Interviewer: What surface does this nanobody cover on its target, the thiamine biosynthesis protein ThiS from Flavobacteriaceae?
The target sequence is: MINIKVNHTSYQFPAQVTLDQILTQLDISVSGIAVAINEHIITRSQWVSTIPNDGDAVLIIKATQGG
The starting nanobody is: EVQLVESGGGLVQPGGSLRLSCAASGRTSSIRLLAWFRQAPGQEREFVAGITWNGLVMLYADSVRGRFTNSRDNSKNTLYLQMNSLRAEDTAVYYCAASTGRDLLGMPREEIYDYWGQGTLVTVSS

Predicted structure:
């Protein structure tokens, strides 16, 4: 298990978890969101191939209201 | 239609260890989250540790991180809480709780849990 922060809460996931799997495991709605790891935006096409390291911070950013 | 039974509570000295069990029965296929909460006398019930039913995601309260460990035994539908380095402030009734909903970011919130056990008392005293 490795520690990954998701929106400032530190969860434990299996090693080698992909960003796509993190979103799926936490049942996060992916419509209208952007995702950053350690302040670097990860594009939607890269989610399935991105594997965060232990201690990484994932930030899920919802689109601004008014859309 | 889900039943949760806690066991393993007791009296232990500071610095000691204790292992709690929570046996789930009934329609356990509907469970998505399992958690431990605790309530000390005169305090509100607080989140201790949580785990997804599939065992892939875990969360710990800051006060217990590094000292308590969740685990599941899929073959017995049982959730365990290994409590190490116990302190007097860990004295409480410990409750097992289960949620059938998918609000996993809400894991530490007691409002999402549909089923609760009766509790098992842990006393840490010298």
């Amino acid at each position: 298990m490795i520690n990954i922060k998701v929106n400032h809460t530190s969860y434990q996931f299996p090693a080698q978890v992909t960003l796509d799997q993190i979103l799926t495991q936490l049942d996060i709605s992916v419509s209208g969101i952007a995702v950053a790891i350690n302040e670097h935006i990860i594009t939607r096409s890269q989610w399935v191939s991105t594997i965060p390291n232990d201690g990484d911070a994932v930030l899920i950013i919802k689109a601004t209201q008014g859309g | 239609e889900v039943q949760l039974v806690e066991s393993g509570g007791g009296l232990v000295q500071p610095g000691g260890s204790l292992r709690l069990s929570c046996a789930a029965s009934g329609r356990t296929s509907s469970i998505r989250l399992l958690a431990w909460f605790r309530q000390a006398p005169g305090q509100e019930r607080e989140f201790v540790a949580g785990i997804t039913w599939n065992g892939l995601v875990m969360l710990y309260a800051d006060s217990v991180r590094g000292r308590f460990t969740n685990s599941r035994d899929n073959s017995k539908n049982t959730l365990y809480l290994q409590m190490n380095s116990l302190r007097a402030e860990d004295t409480a009734v410990y409750y097992c709780a289960a949620s059938t909903g998918r609000d996993l970011l809400g894991m530490p919130r007691e409002e999402i849990y549909d089923y609760w056990g009766q509790g098992t008392l842990v006393t840490v005293s010298s």

Designer: It covers a strand containing the target's Y11, Q12 and F13, a neighboring helix end at Q25 and L26, and the loop that follows. CDR2 lies along the strand, and CDR3 reaches toward the loop. Numbering is sequential along each chain and follows no antibody scheme. All structures and binding effects here are computed from a model's assessment of the interface, and none is measured.

Interviewer: The first step is M to L at binder position 58, in CDR2. How does it fare?

Designer: It is computed to be favorable and becomes the incumbent, the best design so far. Both residues rest against the target's M1 and make a backbone hydrogen bond with its Q12, while the binder's R102 loses contact with target D27. The contacts don't explain the gain, though leucine's lower flexibility may help.

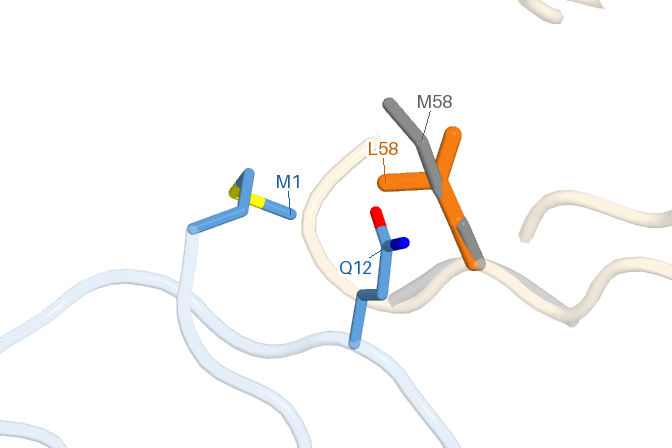
M to L at position 58 beside target M1 and Q12, with the old side chain gray, the new one orange and target residues blue. These views use one predicted model apiece and draw its polar contacts as dashes; a bond that most other predictions lack is treated as absent in the text.

Interviewer: What about L back to M at position 58, with S to E at 99 and I to A at 112, both in CDR3?

Designer: That is a large predicted loss, so the incumbent stays. The model cannot place this variant reliably. Neither S99 nor I112 consistently touches the target, so the added charge or lost bulk might disturb CDR3 itself, but no substitution can be blamed individually.

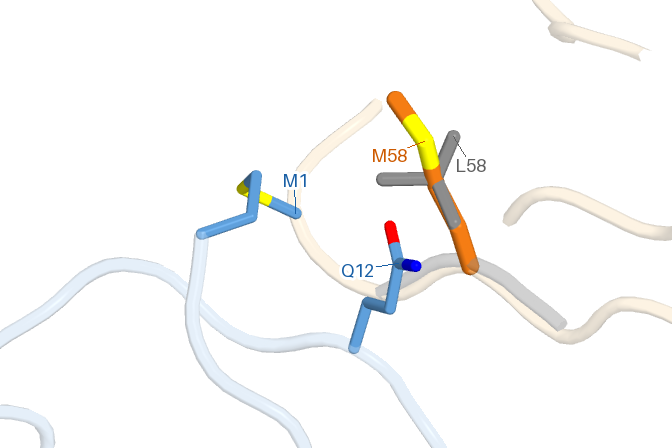
L to M at position 58, with target M1 and Q12.

Interviewer: And M to W at position 107, in CDR3?

Designer: It is a better predicted binder, and W107 is carried forward. Methionine only grazes the target's Y11, whereas tryptophan lies against both Y11 and L26. The binder's L104 also gains a backbone hydrogen bond with L26. The broad ring plausibly covers this hydrophobic patch better and steadies the loop.

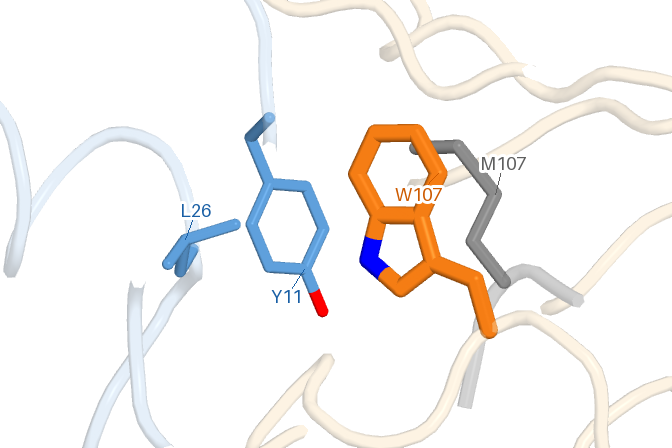
M to W at position 107, with target Y11 and L26.

Interviewer: What comes of T to V at position 100?

Designer: Predicted binding is essentially unchanged, and T100 stays. This CDR3 substitution trades a hydroxyl for a methyl at similar size, and neither residue makes lasting contact with the target.

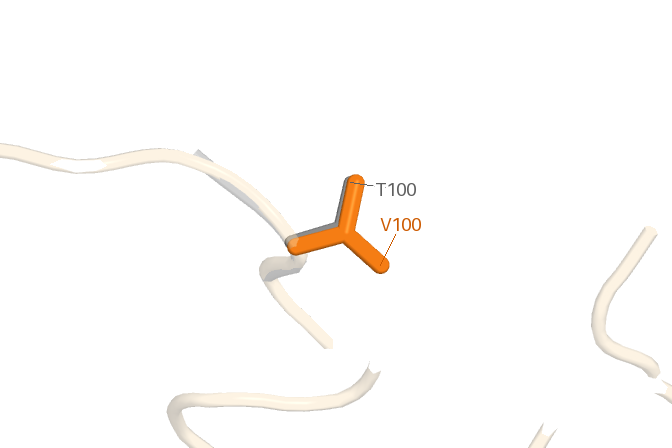
T to V at position 100, with no target residue near enough to draw.

Interviewer: And T to I at position 52, in CDR2?

Designer: It is computed to be unfavorable and is dropped. Both side chains just brush the target's Q25, so the contacts offer no explanation. Threonine's smaller size or its hydroxyl may suit the shape of CDR2.

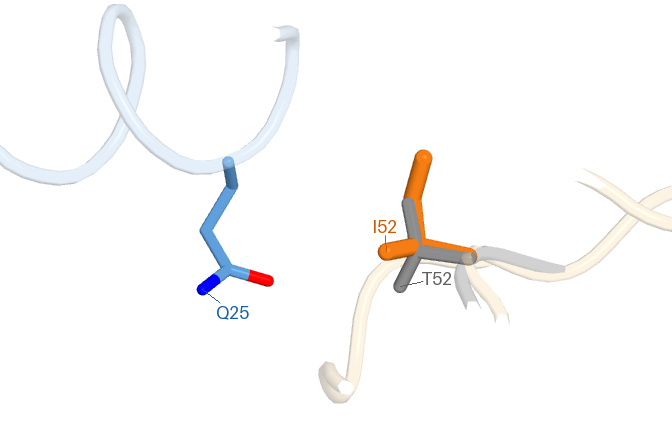
T to I at position 52, with target Q25.

Interviewer: How does L to S at position 105 do?

Designer: The variant is a poorer predicted binder, so L105 remains. In the incumbent, this CDR3 leucine sits against the target's I28. Serine only skims Y11, L26 and I28, and is probably too small and polar to cover those largely nonpolar side chains.

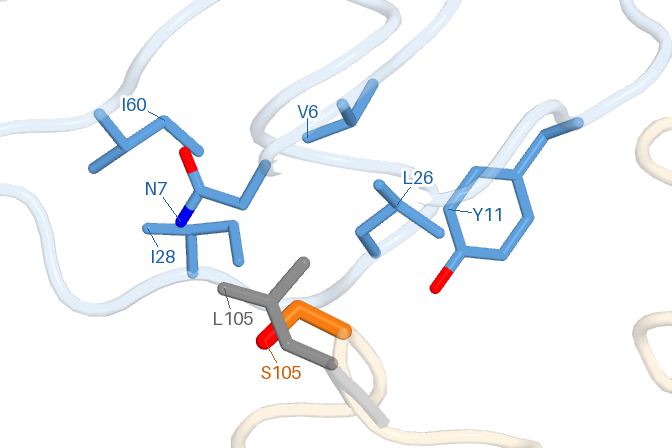
L to S at position 105, with target residues including Y11, L26 and I28.

Interviewer: What happens with L to M at position 56, L to F at 59 and R to K at 102 together?

Designer: They bring a large predicted loss and are set aside. In the incumbent, the binder's L56 meets target P14 and Q25, L59 meets T9 and Y11, and R102 again touches D27, with a salt bridge. The variant has no dependable placement. Each substitution keeps the broad chemical character while altering shape, so fit may be at fault, but this step cannot say where.

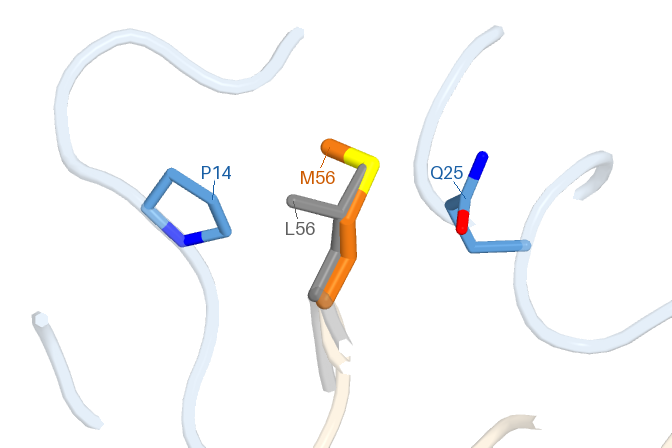
L to M at position 56, with target P14 and Q25.

Interviewer: What about V to I at position 57, in CDR2?

Designer: It is about neutral for predicted binding, so V57 stays. Valine nestles against the target's Y11, F13 and Q25. Isoleucine keeps those contacts and also reaches L26, so the extra carbon seems to fit without bringing a benefit.

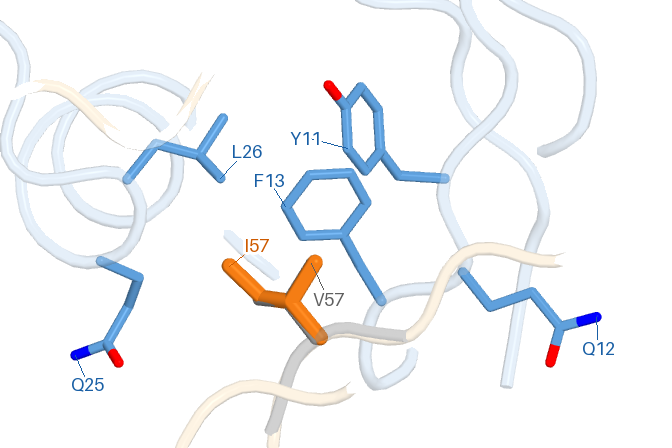
V to I at position 57, with target residues including Y11, F13, Q25 and L26.

Interviewer: And V to H at position 57?

Designer: That is computed to be strongly unfavorable, and valine is retained. No trustworthy arrangement of the complex emerges. Histidine's polar ring is probably a poor match in size and chemistry for the space valine fills beside the target's Y11 and F13.

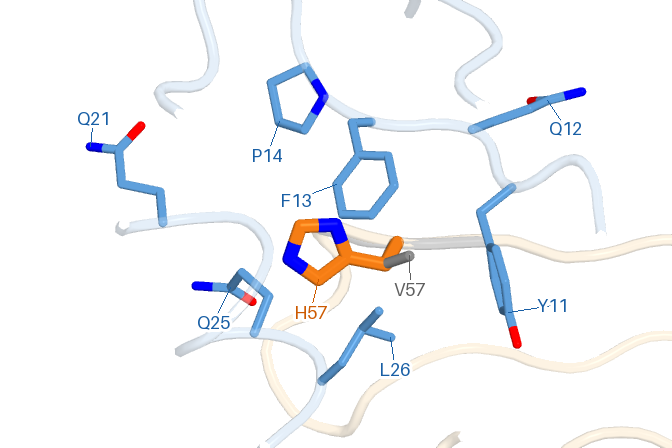
V to H at position 57, laid onto the incumbent's pose, with target residues including Y11, F13 and Q25.

Interviewer: What of V to L at the same position?

Designer: It is a far poorer predicted binder, again without a reliable placement, and V57 stands. Leucine and isoleucine are isomers, so hydrophobicity and size cannot be the whole story. Valine and isoleucine branch at the beta carbon, next to the backbone, while leucine and histidine do not. I infer that this branching suits both the strand-like backbone and the space beside the target's Y11, F13 and Q25.

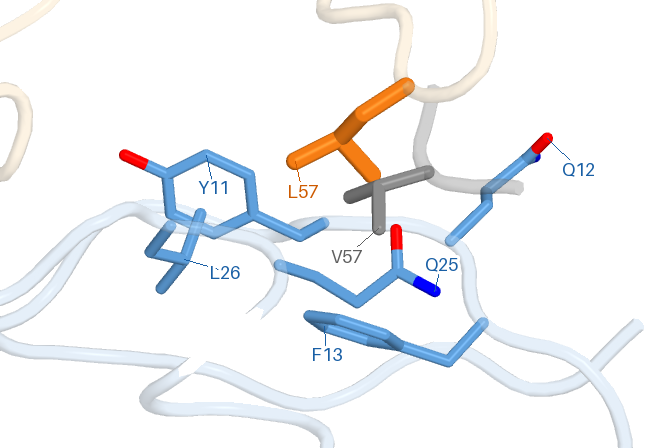
V to L at position 57, with target residues including Y11, F13 and Q25.

Interviewer: How does N to S at position 54, in CDR2, turn out?

Designer: It gives a predicted gain, and S54 joins the incumbent. Both residues hydrogen bond with the target's Q25. The shorter serine may make that bond with less strain, though the contacts show no difference.

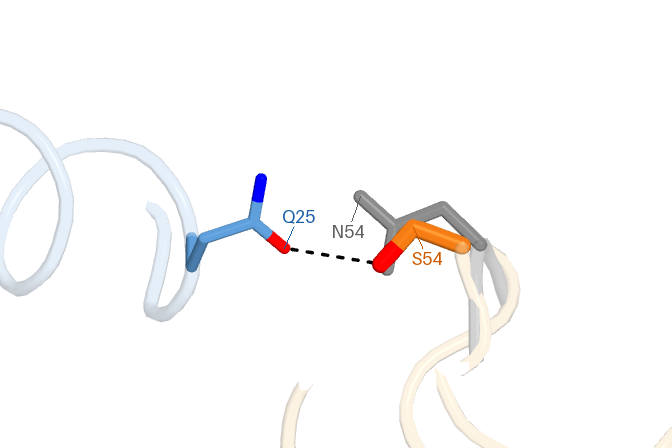
N to S at position 54, with target Q25.

Interviewer: And D to R at position 103, in CDR3?

Designer: The predicted loss is large, so D103 is kept. It makes a backbone hydrogen bond with the target's D27 and accepts another from the backbone of S29. Arginine only brushes those residues, and the binder's R102 loses its contact with D27. Arginine cannot stand in for a short carboxylate as an acceptor, and its positive charge may be unwelcome near the target's K62.

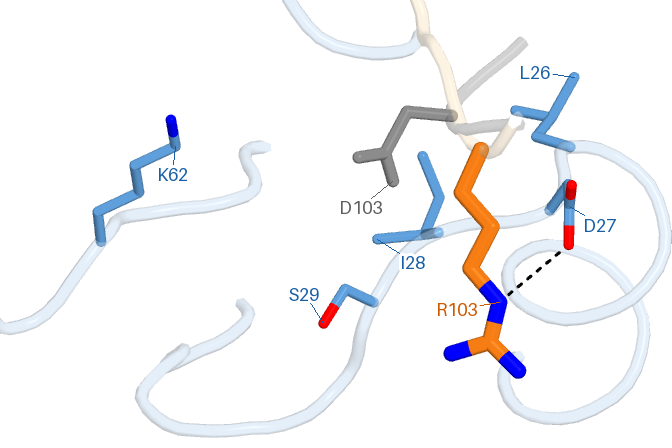
D to R at position 103, with target residues including D27, S29 and K62.

Interviewer: What does W to L at position 107 do?

Designer: It is computed to be highly unfavorable, and W107 stays. Tryptophan spans the target's Y11 and L26, while with leucine the model finds no convincing way to seat the binder. Since methionine also does less well here, a broad aromatic surface seems to matter beyond simple hydrophobicity.

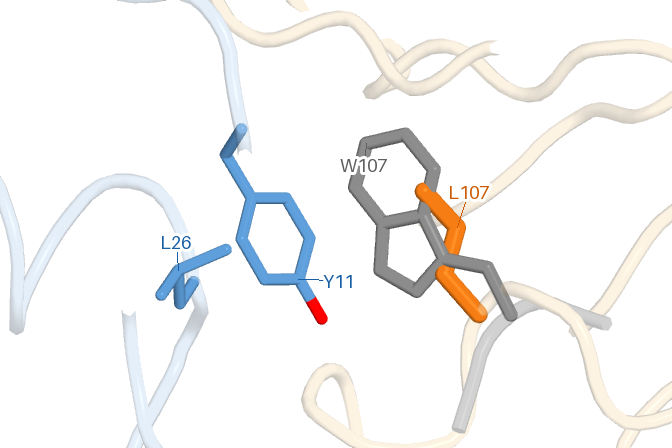
W to L at position 107, with target Y11 and L26.

Interviewer: Suppose we combine L to M at position 58, D to S at 103 and W to M at 107?

Designer: That makes a much poorer predicted binder, and the incumbent holds. The placement is too uncertain to read new contacts. The combination undoes two favorable substitutions, including the ring against target Y11 and L26, and removes the carboxylate beside target S29. Each could contribute, but their shares cannot be separated.

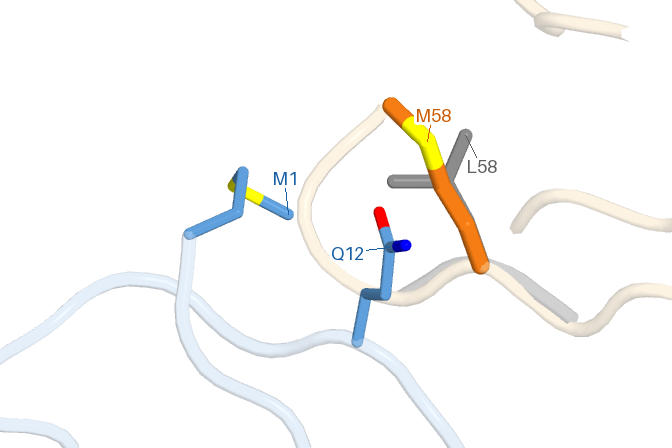
L to M at position 58, shown beside target M1 and Q12.

Interviewer: What about S to R at position 99, P to Q at 108 and E to M at 110?

Designer: Together they are computed to be favorable, and all three are carried forward. None of these CDR3 positions has a persistent target contact before or after, so contacts don't account for the gain. Removing a proline and making the loop more positive could alter how it is presented, but no single substitution earns the credit.

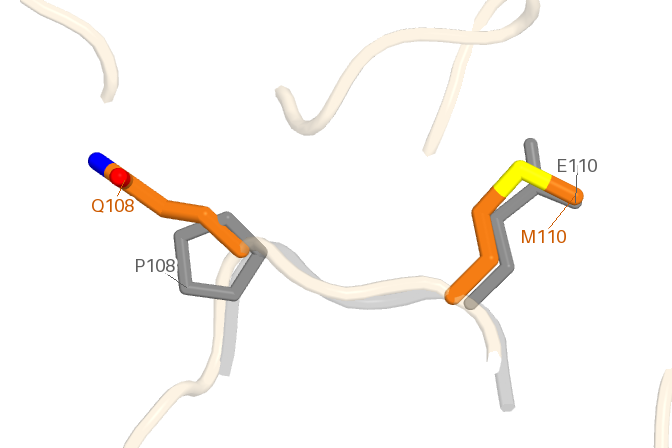
P to Q at position 108 and E to M at 110, with no target residue near enough to draw.

Interviewer: And R to K at position 102 on its own?

Designer: There is no appreciable predicted change, and R102 remains. Either long, positive side chain lies against the target's D27. This suggests that the earlier loss involving K102 owes more to the substitutions at 56 and 59, though the surrounding design now differs.

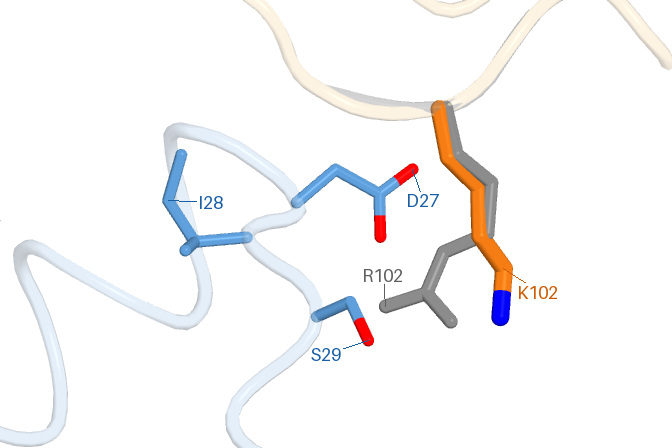
R to K at position 102, with target D27, I28 and S29.

Interviewer: Which design comes out best overall?

Designer: The one carrying S54, L58, R99, W107, Q108 and M110. It is a far better predicted binder than the start, and its interface is modelled with confidence.
Its sequence is: EVQLVESGGGLVQPGGSLRLSCAASGRTSSIRLLAWFRQAPGQEREFVAGITWSGLVLLYADSVRGRFTNSRDNSKNTLYLQMNSLRAEDTAVYYCAARTGRDLLGWQRMEIYDYWGQGTLVTVSS

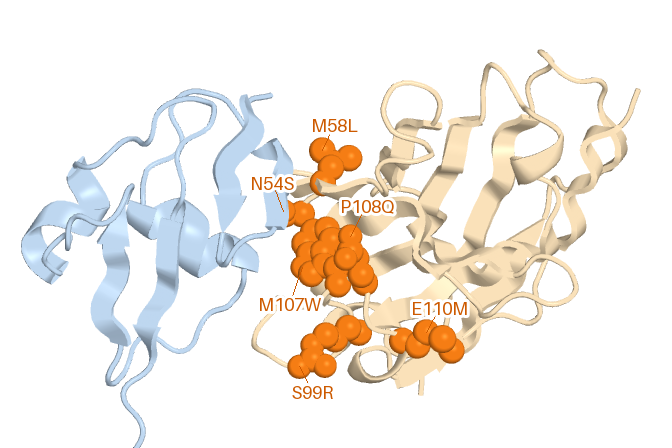
The final complex, with the target pale blue, the binder pale orange and side chains that differ from the start as orange spheres.

Interviewer: So what does this target want from a binder?

Designer: Along the target's strand, the predictions favor a beta-branched hydrophobic residue at binder position 57, against Y11 and F13, and leucine at 58, whose backbone pairs with Q12. The binder's L56, L59 and framework Y60 extend that surface, though none is tested alone. By the target's helix, they favor a small hydrogen-bonding serine at 54 for Q25 and a broad tryptophan at 107 across Y11 and L26, with the binder's L104 also gripping L26.

At the target's loop, they favor hydrophobic leucine at 105 against I28 and aspartate at 103, which in the final model bonds to the backbone of D27 and S29 and forms a salt bridge with K62. Positive side chains flank the target's D27, with R32 of CDR1 forming a salt bridge and either arginine or lysine serving at 102. The predictions argue against leucine or histidine at 57, isoleucine at 52, arginine at 103, serine at 105, and shrinking the tryptophan at 107 to leucine or methionine.